The starting design is an 80-residue minibinder that lays three helices and a connecting loop against bacterial NADPH-dependent 7-cyano-7-deazaguanine reductase.

Target sequence: MKNNFPVFNKVTPSVLETMPYEYAGKDINVRIETGEFTCLCPWTGLPDFAYVVINYTPAKSVVEFKSLKLYLQSYRMVGMVHESVVNNILSDLVKTVKPKEMCVNMEFGIRGGLTATVSAEYYGKK

Starting design: DPEVRAQGEALADRAVARLERMDEADARRYLRLLRSQVRTVREFGAMSAVNRRFALIFFDAAIRRLREKGLDEYAELLEQ

Predicted complex (target, then binder):
């Protein structure tokens, strides 16, 4: 194998990793922001770019930062509508991180066209 | 970043293959949409460096492939 870099052709939640949150009982907000998101328009096949904001309150686990970057990269060649992207990111992160609460907010678009901001929220119990 | 280059090149293949299957009216409509995106990327924006690099690799590769296939008028439309 001459090149070990992953090349993602599908959304790959299996790359997500977590680490223990060592301050059980102390609630914090973790805010993660990145402009490094691309997916494809399912109609035209052209890239859609987005700014991603993730806020969550950890319970027992925090997301490992490099694995989150790889997970988000796995969308780059995938055709998916904006609302589905946001819901799918939230669902995959909730399943993996199991937070007390989480919000995924994404701003899609480029200058000169329509822009959209889409948010999805999860509130866990106990 | 070789992953970004490989993906940009692959996307260009897909876009050119779509153009080859379109009649001229549809192809020009698609090219105008693509050109609008190229202009936005070149002007700047809040776009990350990696997203800009991916987009530029894709656009340059698409132009190159169009010329290789003898579709110079389409390539010129993107270069404007």
């Amino acid at each position: 194998m001459k090149n070990n870099f992953p090349v993602f052709n599908k959304v790959t939640p299996s790359v997500l990793e977590t680490m223990p949150y060592e301050y059980a009982g102390k609630d914090i907000n973790v805010r993660i922001e990145t402009g490094e998101f691309t997916c494809l328009c399912p109609w035209t096949g052209l890239p859609d770019f987005a700014y991603v904001v993730i806020n969550y309150t950890p319970a027992k686990s925090v997301v490992e930062f490099k694995s989150l970057k790889l997970y988000l990269q796995s969308y780059r060649m995938v055709g998916m509508v904006h609302e589905s992207v946001v819901n799918n990111i939230l669902s995959d992160l909730v399943k993996t991180v199991k937070p007390k609460e989480m919000c995924v907010n994404m701003e899609f678009g480029i200058r000169g066209g329509l822009t959209a901001t889409v948010s999805a929220e999860y509130y866990g119990k106990k | 970043d070789p992953e970004v280059r490989a993906q940009g090149e692959a996307l260009a293949d897909r876009a050119v293959a779509r153009l080859e299957r379109m009649d001229e009216a549809d192809a020009r409509r698609y090219l105008r949409l693509l050109r609008s995106q190229v202009r936005t990327v070149r002007e700047f924006g809040a776009m990350s460096a990696v997203n800009r690099r991916f987009a530029l690799i894709f656009f340059d590769a698409a132009i190159r492939r169009l010329r290789e296939k003898g579709l110079d008028e389409y390539a010129e439309l993107l270069e404007q």

All structures here are computed, and each outcome comes from comparing predicted interfaces, not from measurement.

On binder helix 1, Gln7 and Leu11 rest against target Met77, while Arg18 hydrogen-bonds to the target loop at Trp43 and Thr44. Helix 2 follows that loop with Tyr30, Leu33, Leu34 and Gln37. The binder's Ser48 and Asn51 bond to the backbone around target Gly35, and its Phe54 and Phe58 cover target Pro47.

Each step makes one or more swaps in the parent, the best binder so far.

## Step 1: Arg18Ala/Phe59Arg

The Arg18Ala/Phe59Arg variant's predicted engagement with the target remains about steady. Alanine gives up the bonds from helix 1 to the backbone of target Trp43 and Thr44, and position 59 on helix 3 makes no lasting contact with either side chain. New contacts, from binder Gln37 to target Asp48 and binder Thr40 to target Gly109, may offset the loss. The parent stays.

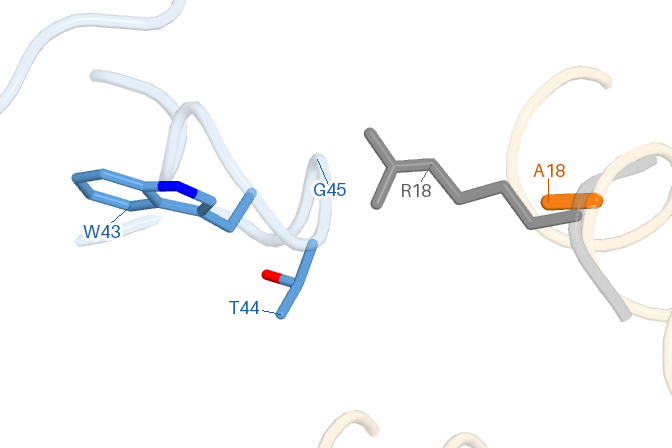
Arg18Ala beside target Trp43, Thr44 and Gly45, with the old side chain gray, the new one orange and target residues blue. Only one of the repeated predictions is pictured each time, with dashes for its possible hydrogen bonds; the discussion ignores those that don't recur across predictions.

## Step 2: Tyr30Ser

Following Tyr30Ser, the binder is predicted to bind far less tightly. Tyrosine on helix 2 bonds to the backbone of target Thr44 and lies against Thr44 and Leu46. Serine retains a hydroxyl but is probably too short for either role. The variant cannot be placed reliably and is dropped.

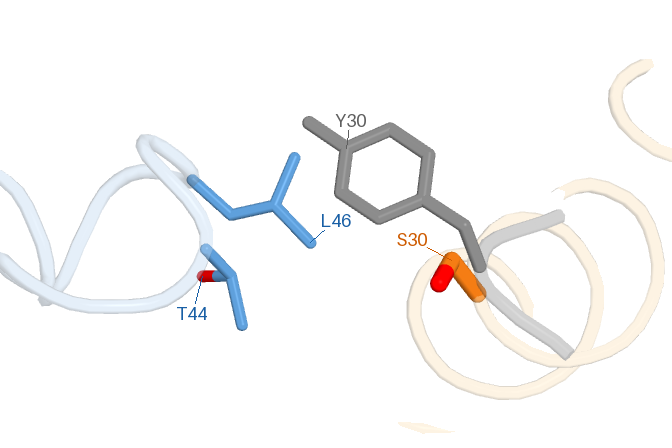
Tyr30Ser laid onto the parent's pose, with target Thr44 and Leu46.

## Step 3: Asn51Leu

If Asn51Leu is introduced, binding is expected to weaken. Asparagine on helix 3 hydrogen-bonds to target Thr38 and to the backbone of Gly35 and Phe37. Leucine fills much the same space, but its side chain cannot form such bonds, and binder Ser48 also loses its bond to target Gly35. New contacts elsewhere, including a salt bridge from binder Asp1 to target Arg76, apparently fail to compensate. Asn51 stays.

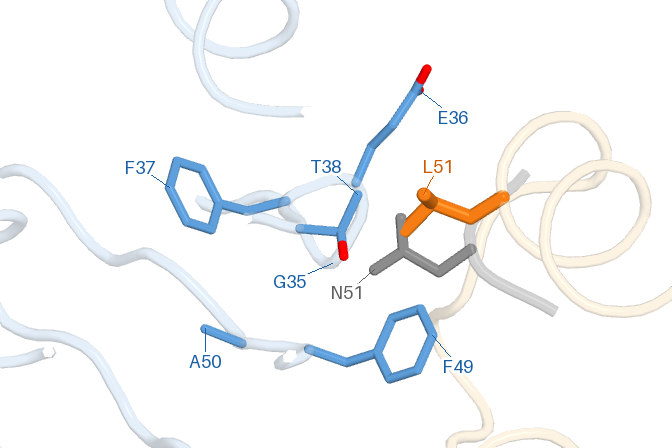
Asn51Leu among target Gly35, Glu36, Phe37, Thr38 and Phe49.

## Step 4: Val50Glu/Asn51Asp

The binder with Val50Glu/Asn51Asp falls far below the parent in prediction. The pose shifts: position 50 leaves target Glu36, and Asp51 abandons the asparagine's partners to touch target Thr44 and form a salt bridge with target Arg111. Placing acids near Glu36 and backbone carbonyls may repel helix 3, though neither swap is tested alone. Both are dropped.

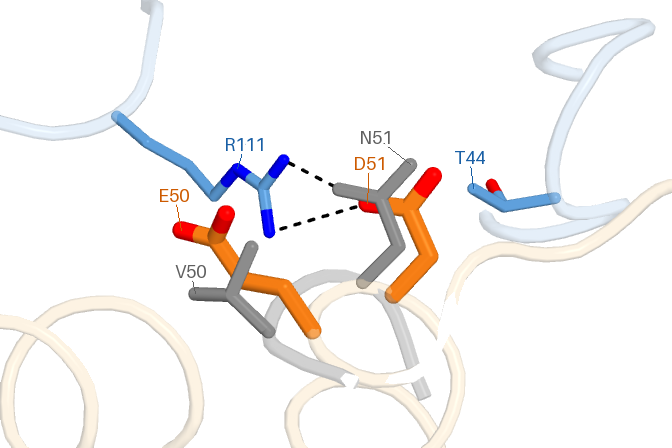
Val50Glu/Asn51Asp with target Thr44 and Arg111, the parent laid onto the new pose.

## Step 5: Arg18Ala

The expectation is that Arg18Ala weakens binding greatly. No dependable pose emerges, which suggests that the arginine's bonds to the backbone of target Trp43 and Thr44 help seat helix 1. The same swap is tolerated alongside Phe59Arg in step 1, a rescue that no direct contact at position 59 explains. Arg18 stays.

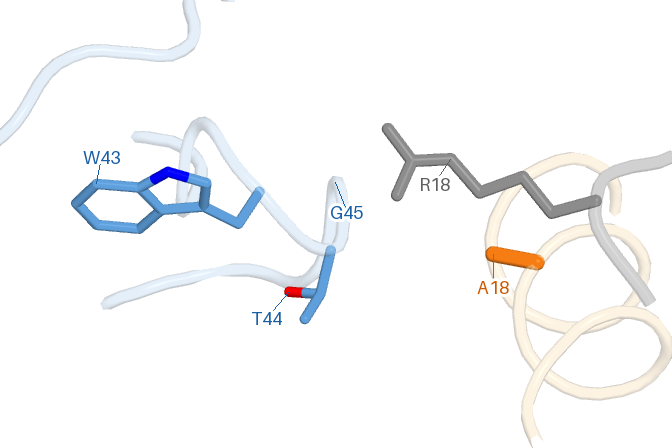
Arg18Ala near target Trp43, Thr44 and Gly45.

## Step 6: Leu34Met/Ile57Thr

The Leu34Met/Ile57Thr variant's modelled engagement is essentially unchanged. Methionine on helix 2 meets target Leu46 as leucine does, and position 57 on helix 3 has no regular partner. The binder gains contacts with target Phe5, Ala50 and Tyr51, but its Ser48 and Asn51 lose their bonds to target Gly35 and Thr38, respectively. These changes may cancel, and the parent stands.

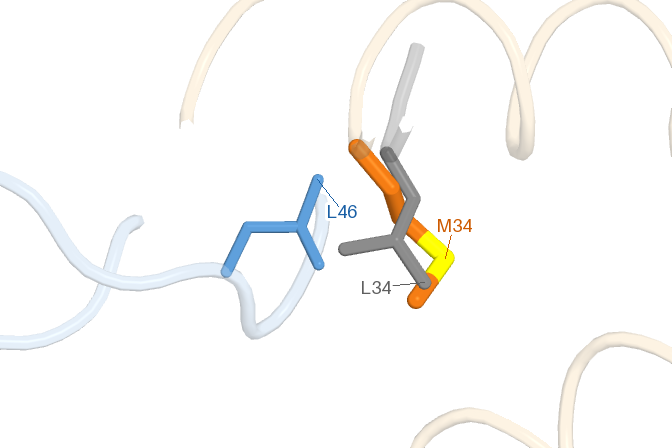
Leu34Met against target Leu46.

## Step 7: Tyr30Ala/Ser48Asn

Following Tyr30Ala/Ser48Asn, the binder is expected to hold the target much less tightly. Alanine removes the ring and hydroxyl that meet target Thr44, while asparagine enlarges a loop residue next to target Gly35 and Glu36. The resulting pose is uncertain. Step 2 suggests that losing the tyrosine could suffice, so the part played by Ser48Asn is unknown. Neither is kept.

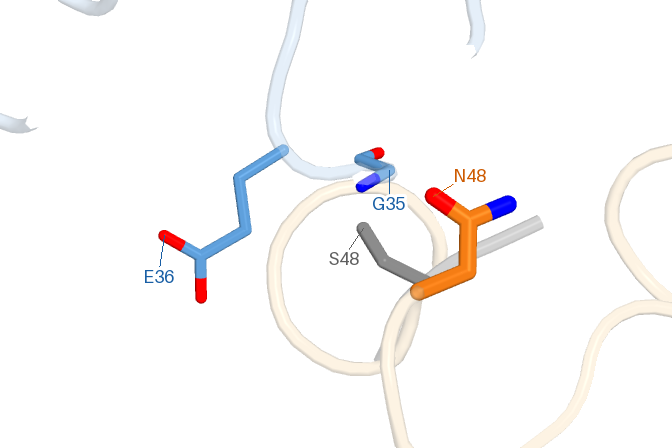
Ser48Asn beside target Gly35 and Glu36.

## Step 8: Arg14Trp/Val38Arg

If Arg14Trp/Val38Arg is introduced, predicted binding improves. Arg14 on helix 1 only grazes target Leu40 and Met77, whereas tryptophan spreads over target Phe5, Pro6, Phe8, Thr44 and Gly45. Position 38 on helix 2 has no persistent contact before or after. The broad ring is a tempting explanation, but this step cannot separate the swaps. The variant becomes the parent.

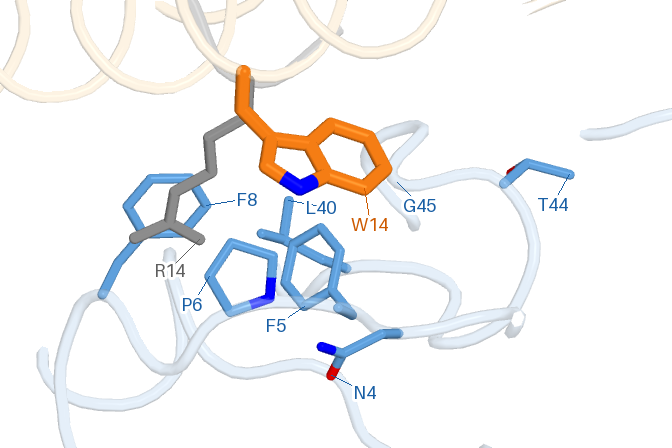
Arg14Trp with target Phe5, Pro6, Phe8, Thr44 and Gly45.

## Step 9: Leu34Met/Phe44Arg

The binder with Leu34Met/Phe44Arg is predicted to outbind the parent. Met34 keeps the contact with target Leu46, and position 44, also on helix 2, has no stable partner in either form. Binder Arg18 and Tyr30 settle against target Thr44 and Leu46, respectively. The benefit may therefore be indirect, and it cannot be assigned to one swap. Both carry forward.

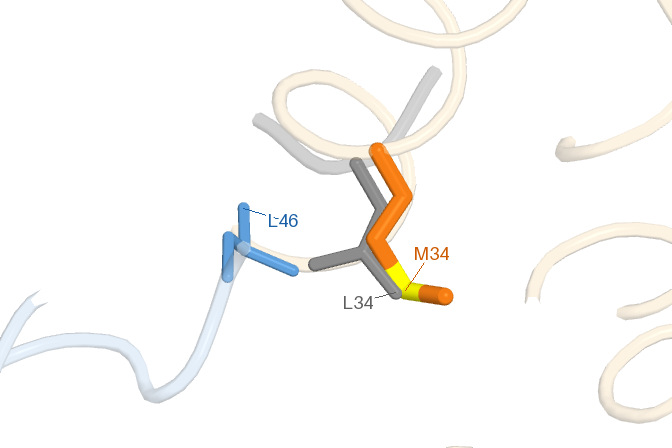
Leu34Met next to target Leu46.

## Step 10: Ser48Tyr/Asn51Val

The prediction is that Ser48Tyr/Asn51Val weakens binding. Tyrosine leans on target Gly35, Glu36 and Tyr51, and valine on target Glu36 and Phe49, but the hydrogen bonds from both positions disappear. As in step 3, nonpolar contact seems a poor substitute for pairing with exposed backbone. The parent stays.

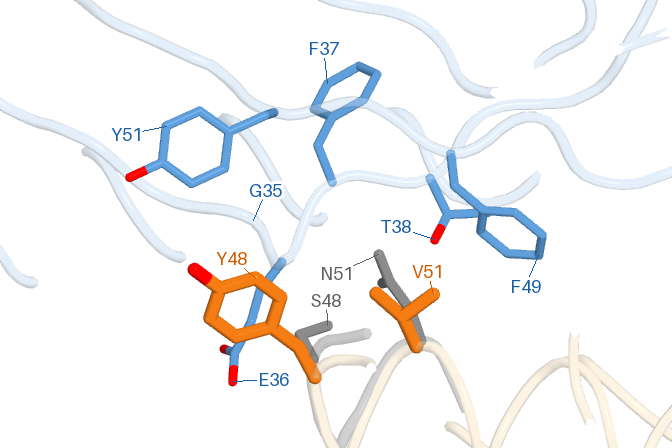
Ser48Tyr/Asn51Val with target Gly35 through Thr38, Phe49 and Tyr51.

## Step 11: Trp14Arg

The Trp14Arg variant's computed engagement intensifies. The restored arginine gives up the patch around target Phe5, Pro6 and Phe8 and again merely brushes target Leu40 and Met77, while binder Leu11 gains contact with Met77. The contacts do not readily explain the improvement, which hints that Val38Arg was the useful swap in step 8. This variant becomes the parent.

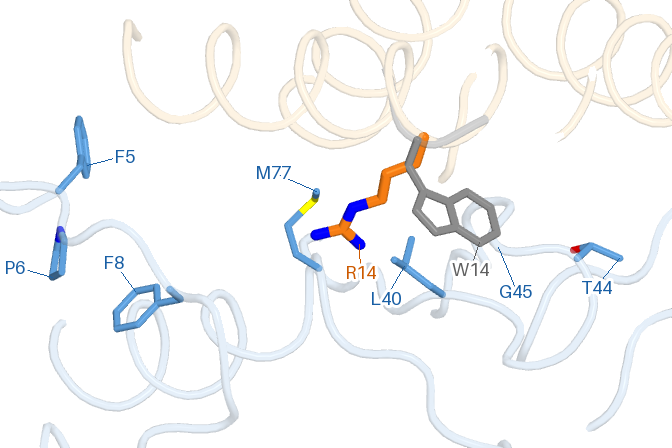
Trp14Arg with target Phe5, Pro6, Phe8, Leu40 and Met77.

## Step 12: Val4Gln/Ser48Thr

Following Val4Gln/Ser48Thr, predicted binding is far looser. Position 4 on helix 1 only skims target Arg76 either way. Thr48 preserves the bond to target Gly35 but leaves Glu36, and binder Phe54 loses target Pro47 and Met77. Threonine's extra methyl might displace the loop and adjoining helix, although its effect is not isolated. Both swaps are dropped.

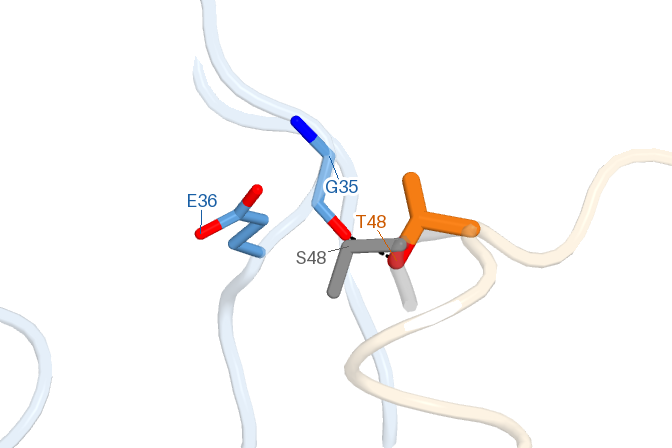
Ser48Thr beside target Gly35 and Glu36.

## Step 13: Met47Ala/Gln80Asp

If Met47Ala/Gln80Asp is introduced, modelled binding weakens. Methionine in the binder's loop reaches target Gly35, Phe49 and Ala50, whereas alanine reaches only Gly35. The terminal position 80 makes no lasting contact, so lost hydrophobic cover is the likelier cause, though the added charge may contribute. The parent stands.

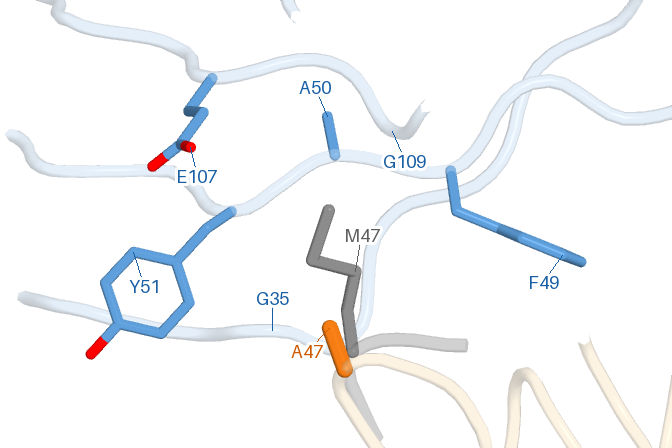
Met47Ala with target Gly35, Phe49, Ala50 and Tyr51.

## Step 14: Tyr30Gln

The binder with Tyr30Gln is predicted to underperform the parent by a wide margin. Glutamine still bonds to the backbone of target Thr44, but it no longer lies against Thr44 and Leu46. The hydrogen bond alone thus appears insufficient without the flat aromatic surface. Tyr30 stays.

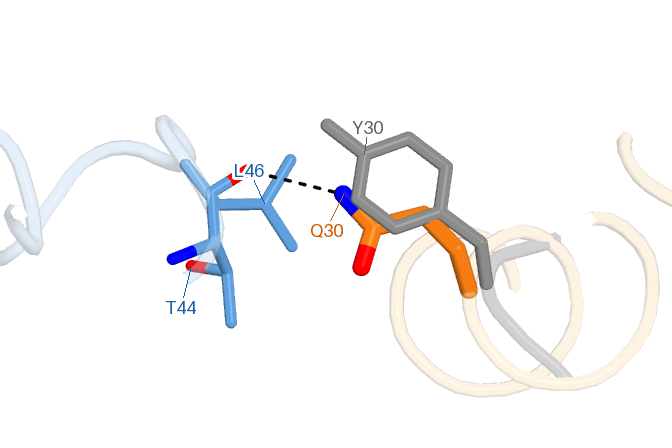
Tyr30Gln beside target Thr44 and Leu46.

## Step 15: Gln37Trp

The expectation is that Gln37Trp leaves binding about unchanged. Tryptophan, also a hydrogen-bond donor, keeps the bond to the backbone of target Pro47 and adds packing against target Leu46, Pro47 and Phe49. Binder Gln7 and Leu33 gain contacts, but Tyr30 and Met34 lose theirs with target Leu46, so the bulk seems mainly to redistribute contact. The parent is retained.

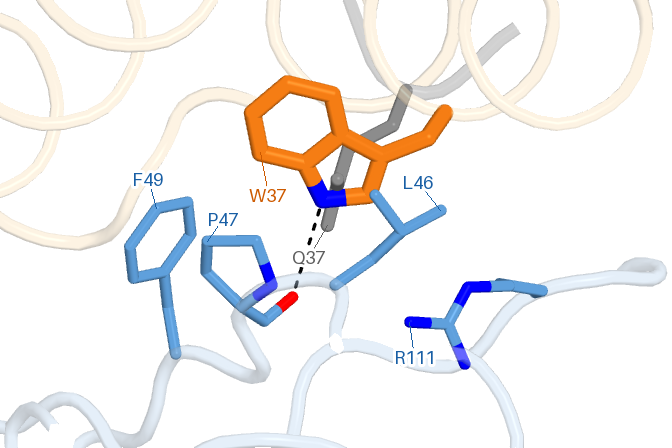
Gln37Trp with target Leu46, Pro47, Phe49 and Arg111.

## Step 16: Arg14Phe/Phe54Leu

The Arg14Phe/Phe54Leu variant's predicted engagement fades sharply. In the parent, Phe54 on helix 3 spans target Thr38, Pro47, Arg76 and Met77, while Arg14 is peripheral. Losing the central ring is the more plausible cause, but the variant has no trustworthy pose in which to check. Neither swap is kept.

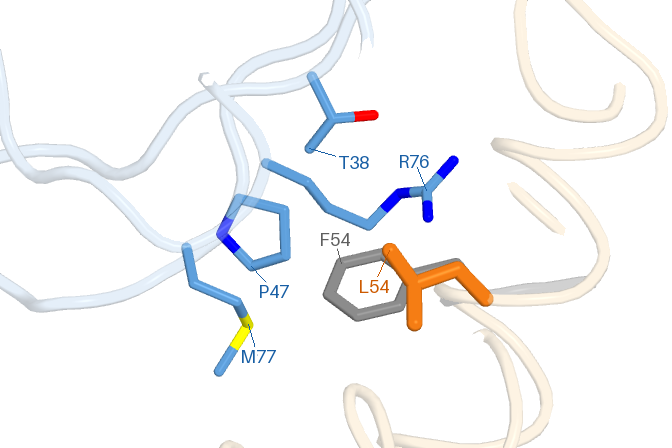
Phe54Leu laid onto the parent's pose, with target Thr38, Pro47, Arg76 and Met77.

## Step 17: Leu11Gln/Gln37Asp

Following Leu11Gln/Gln37Asp, the binder is expected to bind far less tightly. Gln11 puts a polar amide beside target Leu40 and Met77 and bonds to the backbone of target Gly45, but loses Pro47. Asp37 cannot donate a bond to that proline's carbonyl, and instead touches target Ile110 and pairs with target Arg111. The new polar contacts apparently do not repay the loss at Pro47, and both swaps are dropped.

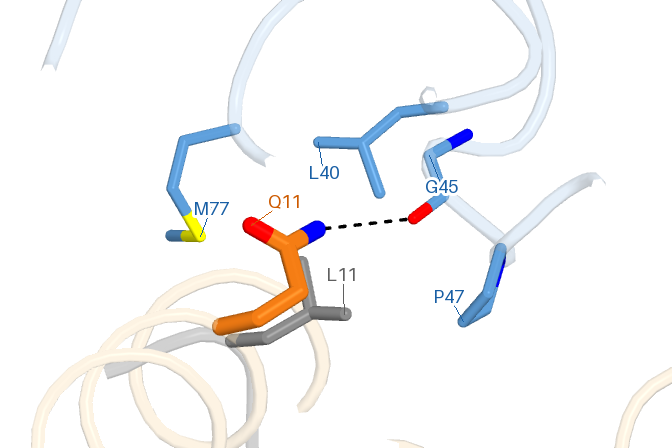
Leu11Gln among target Leu40, Gly45, Pro47 and Met77.

## Step 18: Arg14Ser/Phe54Leu

If Arg14Ser/Phe54Leu is introduced, computed binding weakens greatly. Ser14 holds no contact, and Leu54 touches target Thr38 and Phe49 but no longer Pro47, Arg76 or Met77. Binder Gln7 also loses target Met77. Phe54Leu is shared with step 16, which suggests that leucine cannot fill the ring's place, although both variants also remove Arg14. The parent stays.

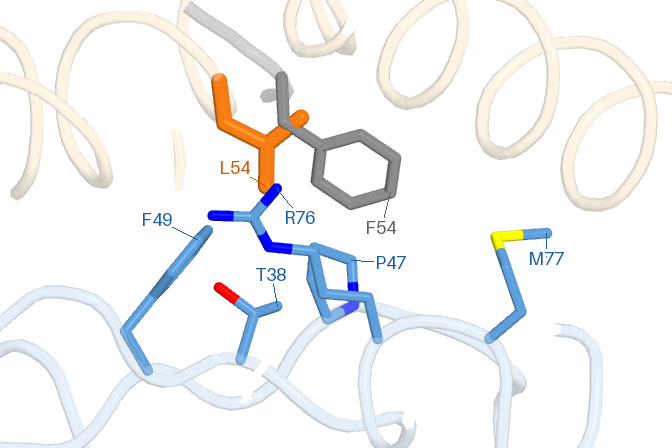
Phe54Leu with target Thr38, Pro47, Phe49, Arg76 and Met77.

## The resulting design

The best design is that of step 11, which carries Leu34Met/Val38Arg/Phe44Arg and is predicted to bind far better than the start. Of these residues only Met34 consistently touches the target, so direct contacts leave much of the gain unexplained.

Final design: DPEVRAQGEALADRAVARLERMDEADARRYLRLMRSQRRTVRERGAMSAVNRRFALIFFDAAIRRLREKGLDEYAELLEQ

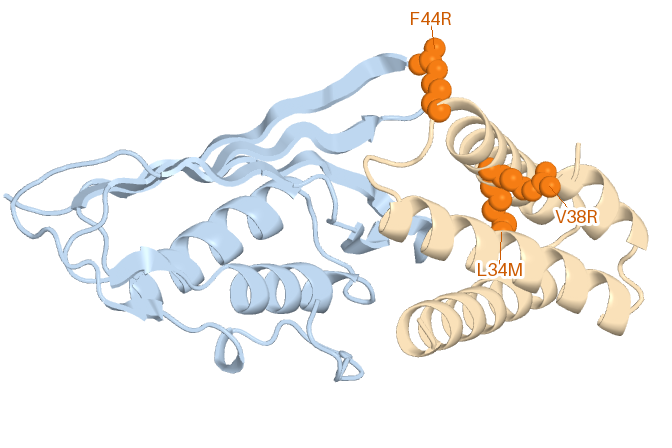
The final complex, with the target pale blue, the binder pale orange and the Leu34Met/Val38Arg/Phe44Arg side chains as orange spheres.

## What the target asks of a binder

The predictions favor hydrogen bonds to exposed target backbone, flanked by hydrophobic packing. Along the target loop from Trp43 to Pro47, they favor arginine at binder position 18, tyrosine at 30 for both ring and hydroxyl, leucine or methionine at 34, and a donor such as glutamine or tryptophan at 37. Opposite target Gly35 through Thr38, they favor the binder's compact, polar Ser48 and Asn51, with Met47 covering target Phe49. Binder Leu11 and Phe54 supply the nonpolar bridge between target Pro47 and Met77. Arginines at binder positions 38 and 44 accompany the gains, and at 14 arginine is preferred to tryptophan despite touching less.

The predictions disfavor replacing the ring of Tyr30 or trading the bonds of Asn51 for nonpolar bulk. On the evidence of paired swaps, they also argue against shortening Met47 or Phe54, enlarging Ser48, making Leu11 polar, and placing acids at binder positions 37, 50 and 51, even where a salt bridge results.